Varying an antibody Fv against a DUF2249 domain-containing protein

The antibody covers a largely helical surface of a DUF2249 domain-containing protein from Bacteroidota, along with neighbouring loops, where nonpolar side chains lie among polar and charged ones. Every structure and outcome here is a model's prediction, not a measurement.

Target sequence: MPTEKQEEIILNIPKVEPQQKHALIFKVFETQQPGASFIIHNNHDPKPVFYQLQALHGDTFSWDYLQQGPQWWDIRVSKNLESSK

Starting antibody: VH: QITLKESGPTLVKPTQTLTLTCTFSGFSLSTAGMGVSWIRQPPGKALEWLALIYYKDNKLNNPSLKSRLTVTKDTSKNQVVLTMTNMDPVDTATYYCARLRVSQLFDYWGQGTLVTVSS VL: DIQMTQSPSSLSTSVGDRVTITCRASQGIVIHLAWYQQKPGKAPKLLIYEATNLQSGVASRFSGSGSGTDFTFTISSLQPEDVATYFCQQTWGPLATFGQGTKLEIK

The two are predicted to dock like this:
Amino acid sequence: MPTEKQEEIILNIPKVEPQQKHALIFKVFETQQPGASFIIHNNHDPKPVFYQLQALHGDTFSWDYLQQGPQWWDIRVSKNLESSK
Amino acid sequence: QITLKESGPTLVKPTQTLTLTCTFSGFSLSTAGMGVSWIRQPPGKALEWLALIYYKDNKLNNPSLKSRLTVTKDTSKNQVVLTMTNMDPVDTATYYCARLRVSQLFDYWGQGTLVTVSS
Amino acid sequence: DIQMTQSPSSLSTSVGDRVTITCRASQGIVIHLAWYQQKPGKAPKLLIYEATNLQSGVASRFSGSGSGTDFTFTISSLQPEDVATYFCQQTWGPLATFGQGTKLEIK
């Protein structure tokens, strides 16, 4: 089974200024190519970001919990391969 | 300096359509993550969220009112417009526009405009 | 919808006193809660976000605590200018909902 790796950005949200956290996540998502992903690393469940991404982008991405506490939450956000304009 | 200001009619008759304009300065809706929301407060009652429009034109309406609400923006004029159909006396409230900073968080509000719905 | 219930509905106390207001969410919202101050005839002003973080320019006598469903807002030493109604709001989503408010007055 072939293994392919693409660079995957990890966003260390606790080190980002509170007022910039969501804007950073949205900009990273918007600049990702189809099929790419990034990881949200946070010290609490960032579920509100899921609701905002869903409102902004619909079903064009996936949201996968890689770690669900108790100390760290890691979520992979993957942009679907379907072309979107 | 960030400011928002609501403008429009202060008296509306039942069944009429209300149109309110939010004019803002000190920020742009072209900035990623930005949005403007409409929120109302009936006299003596809790605030009620109505609608939100994002920098990408995406919109969210309160489901209990969604068929009555239309929100649009004109980014070049720094304006957001709320249209609410079939007004009723229970819709009497102070209507605010507010800047969305992050998910559901409103850091700057307009002064509000009282809209009275009566015959 | 997530219902937000505040207690007490009104409070009358003296300058210099410690003020405590509570807010309960109908479901867990982790830390996604904001507190607003609304003076008579004015729009709400954001004081606290994410349960504990003080908004820029807000006096240090204001603080917040809690997580999950139970949250507390505190004024450590009440000042005359703090006469207002205070609201909590859940920022969990998807729809913003607000508490009914606590009217704070000075004796």

Numbering is sequential along each chain and follows no antibody scheme. Antibody residues are marked VH or VL, and unmarked residues belong to the target. Each design is built on and compared with the current lead, initially the starting antibody.

The first design has tryptophan in place of VH Tyr55 and glycine in place of VL Pro94, and is predicted to bind more loosely. In the lead, the CDR-H2 tyrosine hydrogen-bonds to Glu30 and rests against Leu56, while the CDR-L3 proline meets Tyr51. The variant cannot be placed reliably on the target, so its contacts offer no explanation.

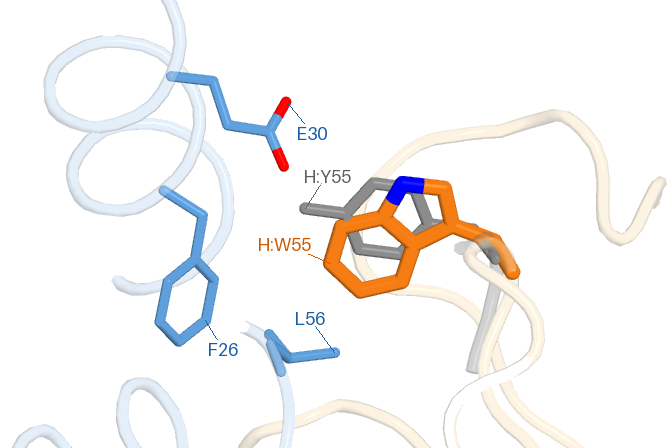
Tryptophan in place of VH Tyr55, with the old side chain gray, the new one orange, and target residues Phe26, Glu30 and Leu56 blue. Dashes in these pictures mark polar contacts in a single prediction; the text follows the consensus of the predictions, so the two can differ.

With leucine in place of VH Tyr55, predicted affinity is essentially unaltered. Leucine cannot hydrogen-bond to Glu30 and makes no lasting contact of its own, which suggests that the tyrosine contributes little overall. The lead stays.

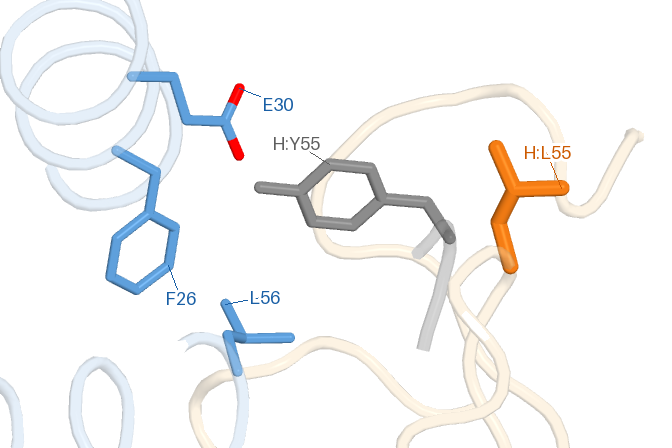
Leucine in place of VH Tyr55, with Phe26, Glu30 and Leu56.

Given tryptophan in place of both VH Tyr55 and VL Tyr49, modelled binding stays level. The VH tryptophan trades the Glu30 bond for contact with Phe26 and keeps Leu56, while either ring at the VL framework position lies against Pro18. Neither substitution is kept. Since the VH tryptophan is tolerated here, the glycine becomes the likelier cause of the first design's loss, though it is never tested alone.

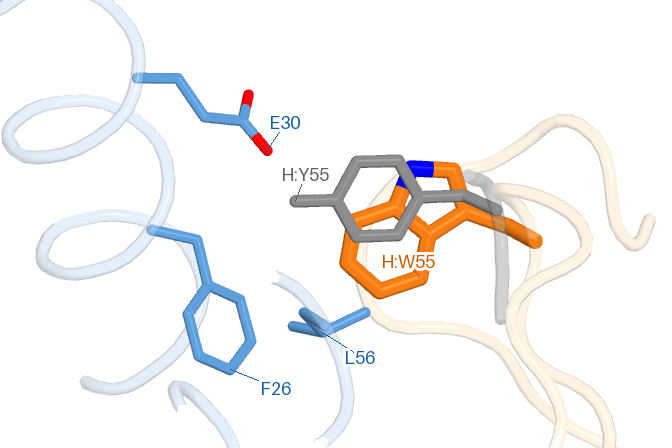
Tryptophan in place of VH Tyr55, with Phe26, Glu30 and Leu56.

When glutamine is introduced in place of VH Val102 and leucine in place of VL His32, predicted binding is essentially unchanged. In CDR-H3, glutamine touches His22 as valine does. In CDR-L1, leucine gives up a hydrogen bond to the Asp45 backbone but keeps Pro48 and adds His44, perhaps an even exchange. The lead stands.

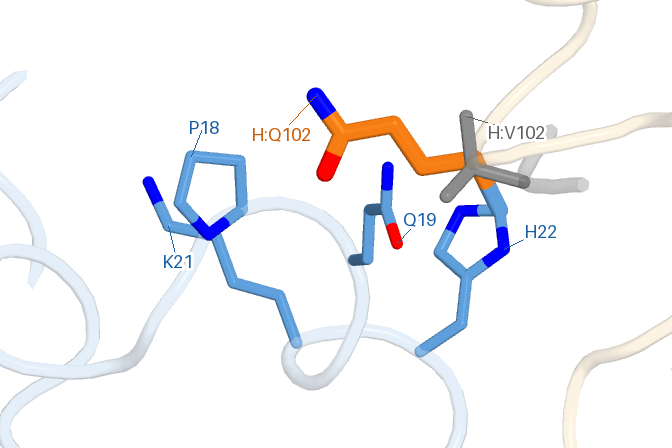
Glutamine in place of VH Val102, with Pro18, Gln19 and His22.

Lysine in place of VH Arg101, with methionine in place of VL His32, is computed to be neutral. Lysine settles against Gln19, which arginine only grazes. Methionine keeps the Pro48 contact without the bond to Asp45, so that bond again appears replaceable. The pair is set aside.

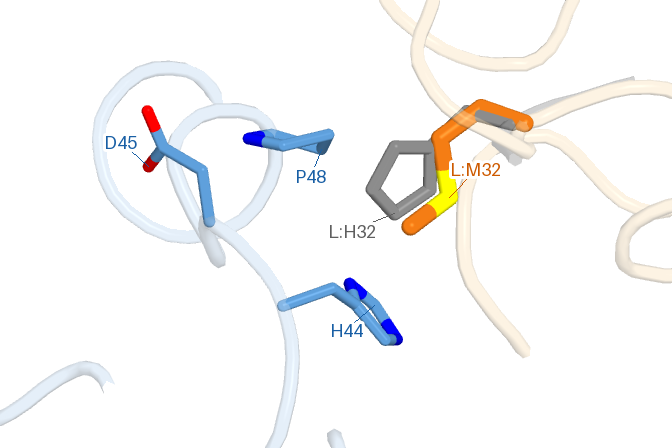
Methionine in place of VL His32, with His44, Asp45 and Pro48.

According to the prediction, arginine in place of VH Tyr55 and isoleucine in place of VH Leu60 make the antibody no better or worse at holding the target. Arginine forms a salt bridge with Glu30, and isoleucine adds a CDR-H2 contact with Ala55. Pairing charges means stripping water from them, which may cancel the benefit. Neither is retained.

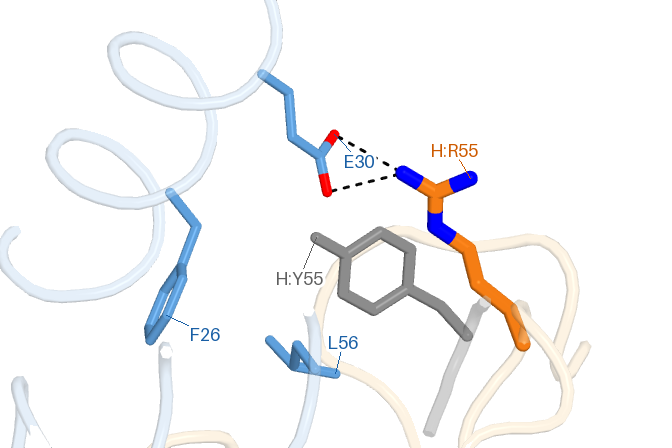
Arginine in place of VH Tyr55, with Phe26, Glu30 and Leu56.

A design with phenylalanine in place of VH Tyr54 is predicted to be indistinguishable from the current lead, which stays. Both rings lie against Ala55 and Leu56, so the hydroxyl seems dispensable. A new hydrogen bond from VH Ser103 to His22 brings no evident advantage.

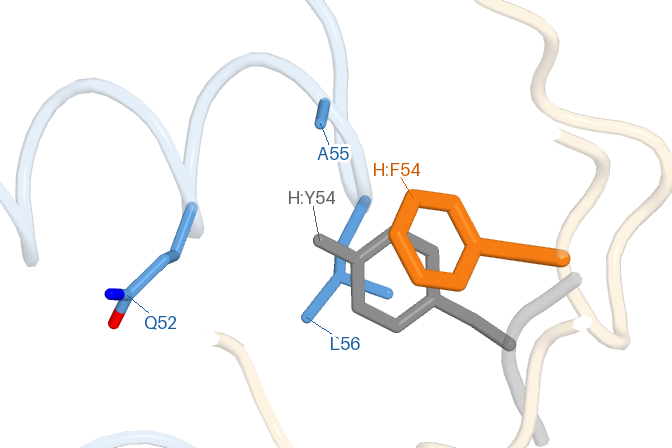
Phenylalanine in place of VH Tyr54, with Gln52, Ala55 and Leu56.

With serine in place of VH Ala32 and proline in place of VH Val102, predicted affinity improves. In CDR-H1, alanine only brushes Ala23, whereas serine hydrogen-bonds to Glu30. Proline keeps valine's contact with His22 and adds Phe26, and its ring may steady CDR-H3 in a suitable shape. Either substitution could be responsible, and both enter the new lead.

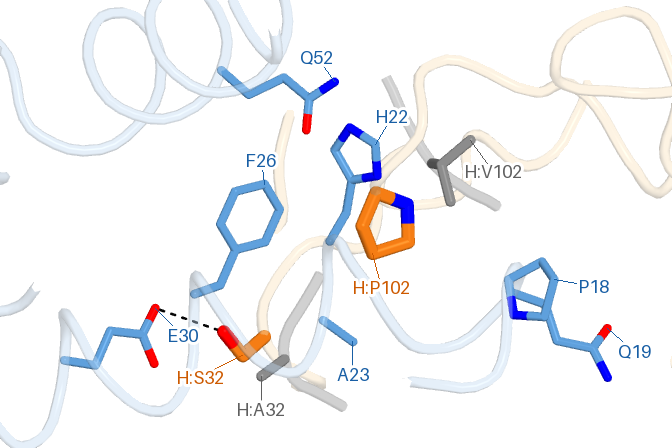
Proline in place of VH Val102 and serine in place of VH Ala32, with His22, Ala23, Phe26 and Glu30.

Given aspartate in place of VL Val30, modelled binding rises sharply. Valine in this CDR-L1 position simply leans on His44, while aspartate lies against Asp45 and hydrogen-bonds to its backbone. A polar side chain probably suits the backbone groups of this target loop better than a hydrocarbon does, even beside another acid. The gain belongs to this single substitution, and the design becomes the current lead.

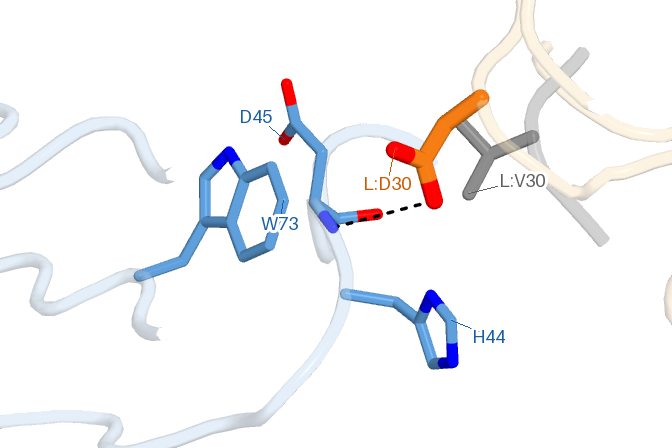
Aspartate in place of VL Val30, with His44, Asp45 and Trp73.

When asparagine is introduced in place of VH Arg101 and leucine in place of VH Gln104, predicted binding improves. Arginine has no stable contact in the lead, but asparagine hydrogen-bonds to Gln19. Leucine meets Gln52 as glutamine does. Nearby, VH Ser103 gains a bond to the Gln19 backbone, VH Leu105 comes against Gln19, and VH Pro102 shifts its packing from His22 to Ala23. A closer fit of CDR-H3 around Gln19 may explain the gain, and both substitutions carry forward.

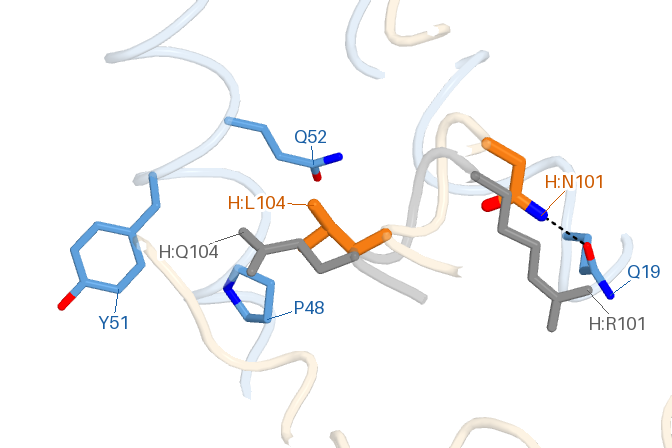
Leucine in place of VH Gln104 and asparagine in place of VH Arg101, with Gln19, Pro48, Tyr51 and Gln52.

Leucine in place of VL Thr91, with glutamate in place of VL Trp92, gives a large computed loss. The CDR-L3 tryptophan spans Asp45, Lys47 and Pro48, whereas glutamate reaches only Lys47, and VL Asp30 loses its packing against His44 and Asp45. Leucine, like threonine, hardly reaches Pro48, so the missing ring is the likelier cause. The pair is dropped.

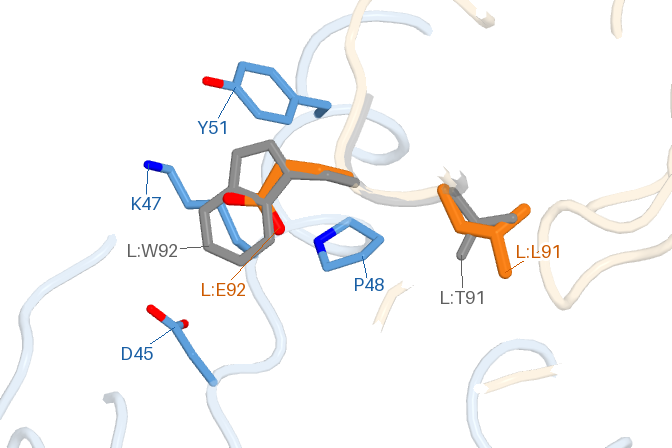
Glutamate in place of VL Trp92 and leucine in place of VL Thr91, with Asp45, Lys47 and Pro48.

According to the prediction, glutamine in place of VH Asn101 and serine in place of VL Tyr49 make the antibody worse at holding the target. The longer amide loses the bond to Gln19, and serine gives up tyrosine's contacts with Pro18 and Gln19. Hydrogen bonds from VH Ser32 to Glu30 and from the VH Pro102 backbone to His22 also disappear. The two effects cannot be separated, and the lead is unchanged.

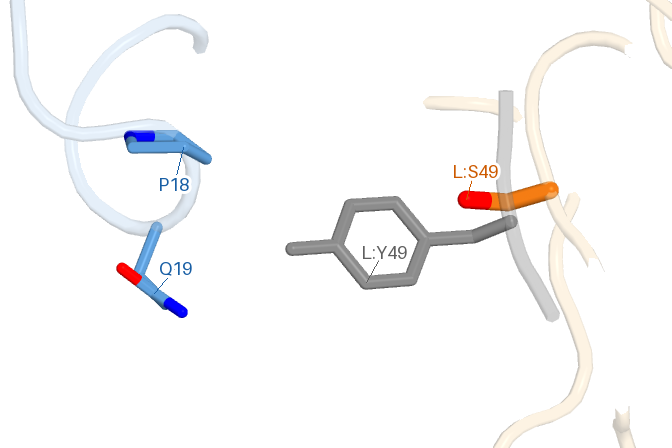
Serine in place of VL Tyr49, with Pro18 and Gln19.

A design with leucine in place of VH Ser103 is expected to bind about as tightly as the current lead. Packing against Gln19 and His22 replaces serine's bond to the Gln19 backbone, while VH Leu105 loses touch with Gln19. These changes seem to balance, and serine stays.

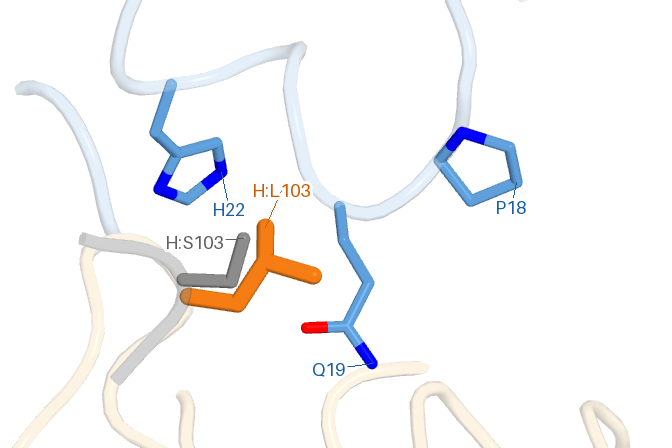
Leucine in place of VH Ser103, with Pro18, Gln19 and His22.

With isoleucine in place of VL Trp92, predicted affinity is severely compromised. Isoleucine still touches Lys47 and Pro48 but misses Asp45, and the bonds from VL Asp30 to His44 and from VH Ser32 to Glu30 are lost. Hydrophobic character alone is apparently not enough, and the broad tryptophan ring may help seat the wider interface. The lead keeps it.

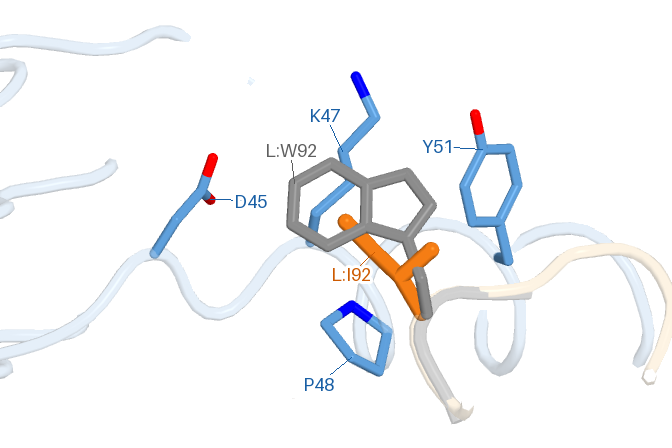
Isoleucine in place of VL Trp92, with Asp45, Lys47 and Pro48.

Given phenylalanine in place of VL Trp92, modelled binding drops, though less steeply than with isoleucine. The smaller ring holds Lys47 and Pro48 and reaches Tyr51, but it too misses Asp45. A flat aromatic face seems to do part of the job, with tryptophan's size needed for the rest. The lead stands.

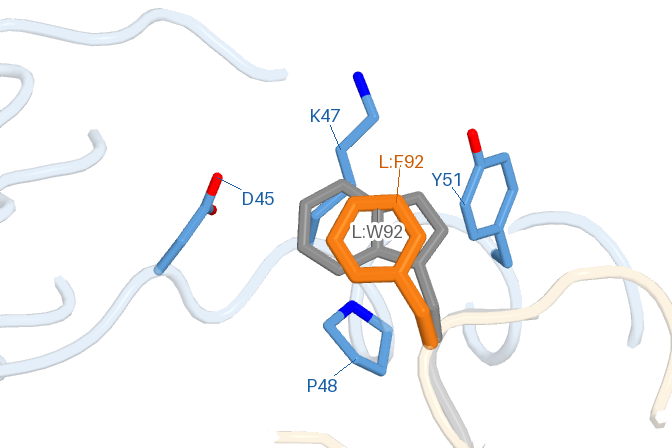
Phenylalanine in place of VL Trp92, with Asp45, Lys47, Pro48 and Tyr51.

When serine is introduced in place of VL Asp30 and tyrosine in place of VL His32, predicted binding is essentially unchanged. Serine only skims His44 and Asp45, to both of which the lead's aspartate hydrogen-bonds. Tyrosine preserves histidine's bond to the Asp45 backbone and its Pro48 contact, and adds packing against Asp45. Tyrosine may be compensating, or a small polar residue may suffice at VL position 30. Neither is adopted.

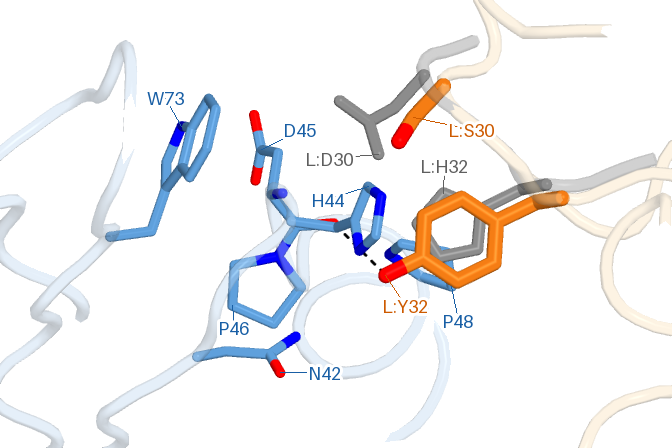
Tyrosine in place of VL His32 and serine in place of VL Asp30, with His44, Asp45 and Pro48.

Tyrosine in place of both VH Leu60 and VH Leu104 is computed to be neutral. The first tyrosine touches Ala55 and bonds to its backbone, where leucine has no lasting contact, and the second keeps the contact with Gln52. VH Leu105 loses Gln19, possibly offsetting the new bond. The lead is retained.

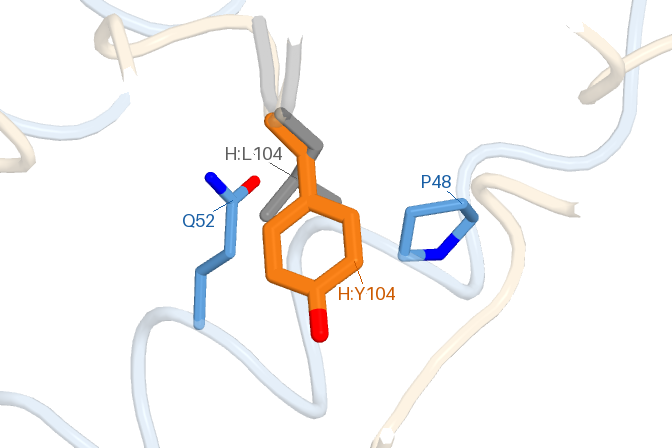
Tyrosine in place of VH Leu104, with Pro48 and Gln52.

The best design overall is the current lead, which differs from the start by VH Ser32, VH Asn101, VH Pro102, VH Leu104 and VL Asp30. It is predicted to bind far better than the starting antibody, and its interface is modelled with confidence.

Final antibody: VH: QITLKESGPTLVKPTQTLTLTCTFSGFSLSTSGMGVSWIRQPPGKALEWLALIYYKDNKLNNPSLKSRLTVTKDTSKNQVVLTMTNMDPVDTATYYCARLNPSLLFDYWGQGTLVTVSS VL: DIQMTQSPSSLSTSVGDRVTITCRASQGIDIHLAWYQQKPGKAPKLLIYEATNLQSGVASRFSGSGSGTDFTFTISSLQPEDVATYFCQQTWGPLATFGQGTKLEIK

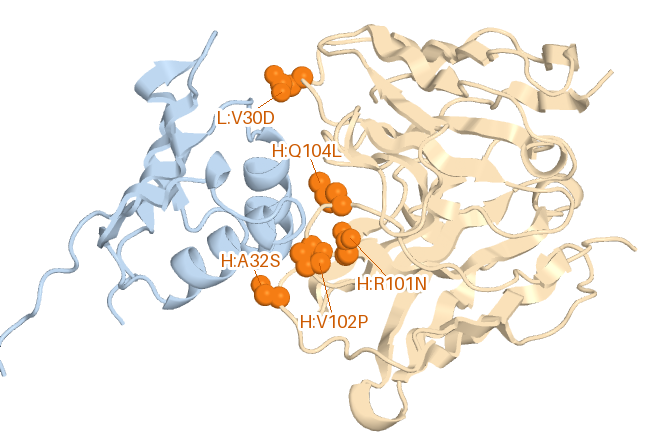
The whole final complex, with the target pale blue, the antibody pale orange and the side chains that differ from the start as orange spheres.

Against this target, the predictions most clearly favor tryptophan at VL position 92, spread across Asp45, Lys47 and Pro48. Beside it, they favor a small polar residue at VL position 30, where aspartate bonds to His44 and the Asp45 backbone. VL position 32 accepts varied side chains in the pairs tested, all of which reach Pro48.

Along the stretch from Pro18 to Glu30, they favor a short amide at VH position 101, proline at VH position 102, serine at VH position 32 and an aromatic ring at VL position 49, with leucine or tyrosine at VH position 104 facing Gln52. These preferences all rest on paired substitutions, so each is less certain individually.

The predictions argue against shrinking VL Trp92, stripping away the contacts around Pro18 and Gln19 and, more tentatively, putting glycine in place of VL Pro94. VH positions 54, 55, 60 and 103 tolerate change but show no gain, even where a substitution adds a salt bridge or hydrogen bond.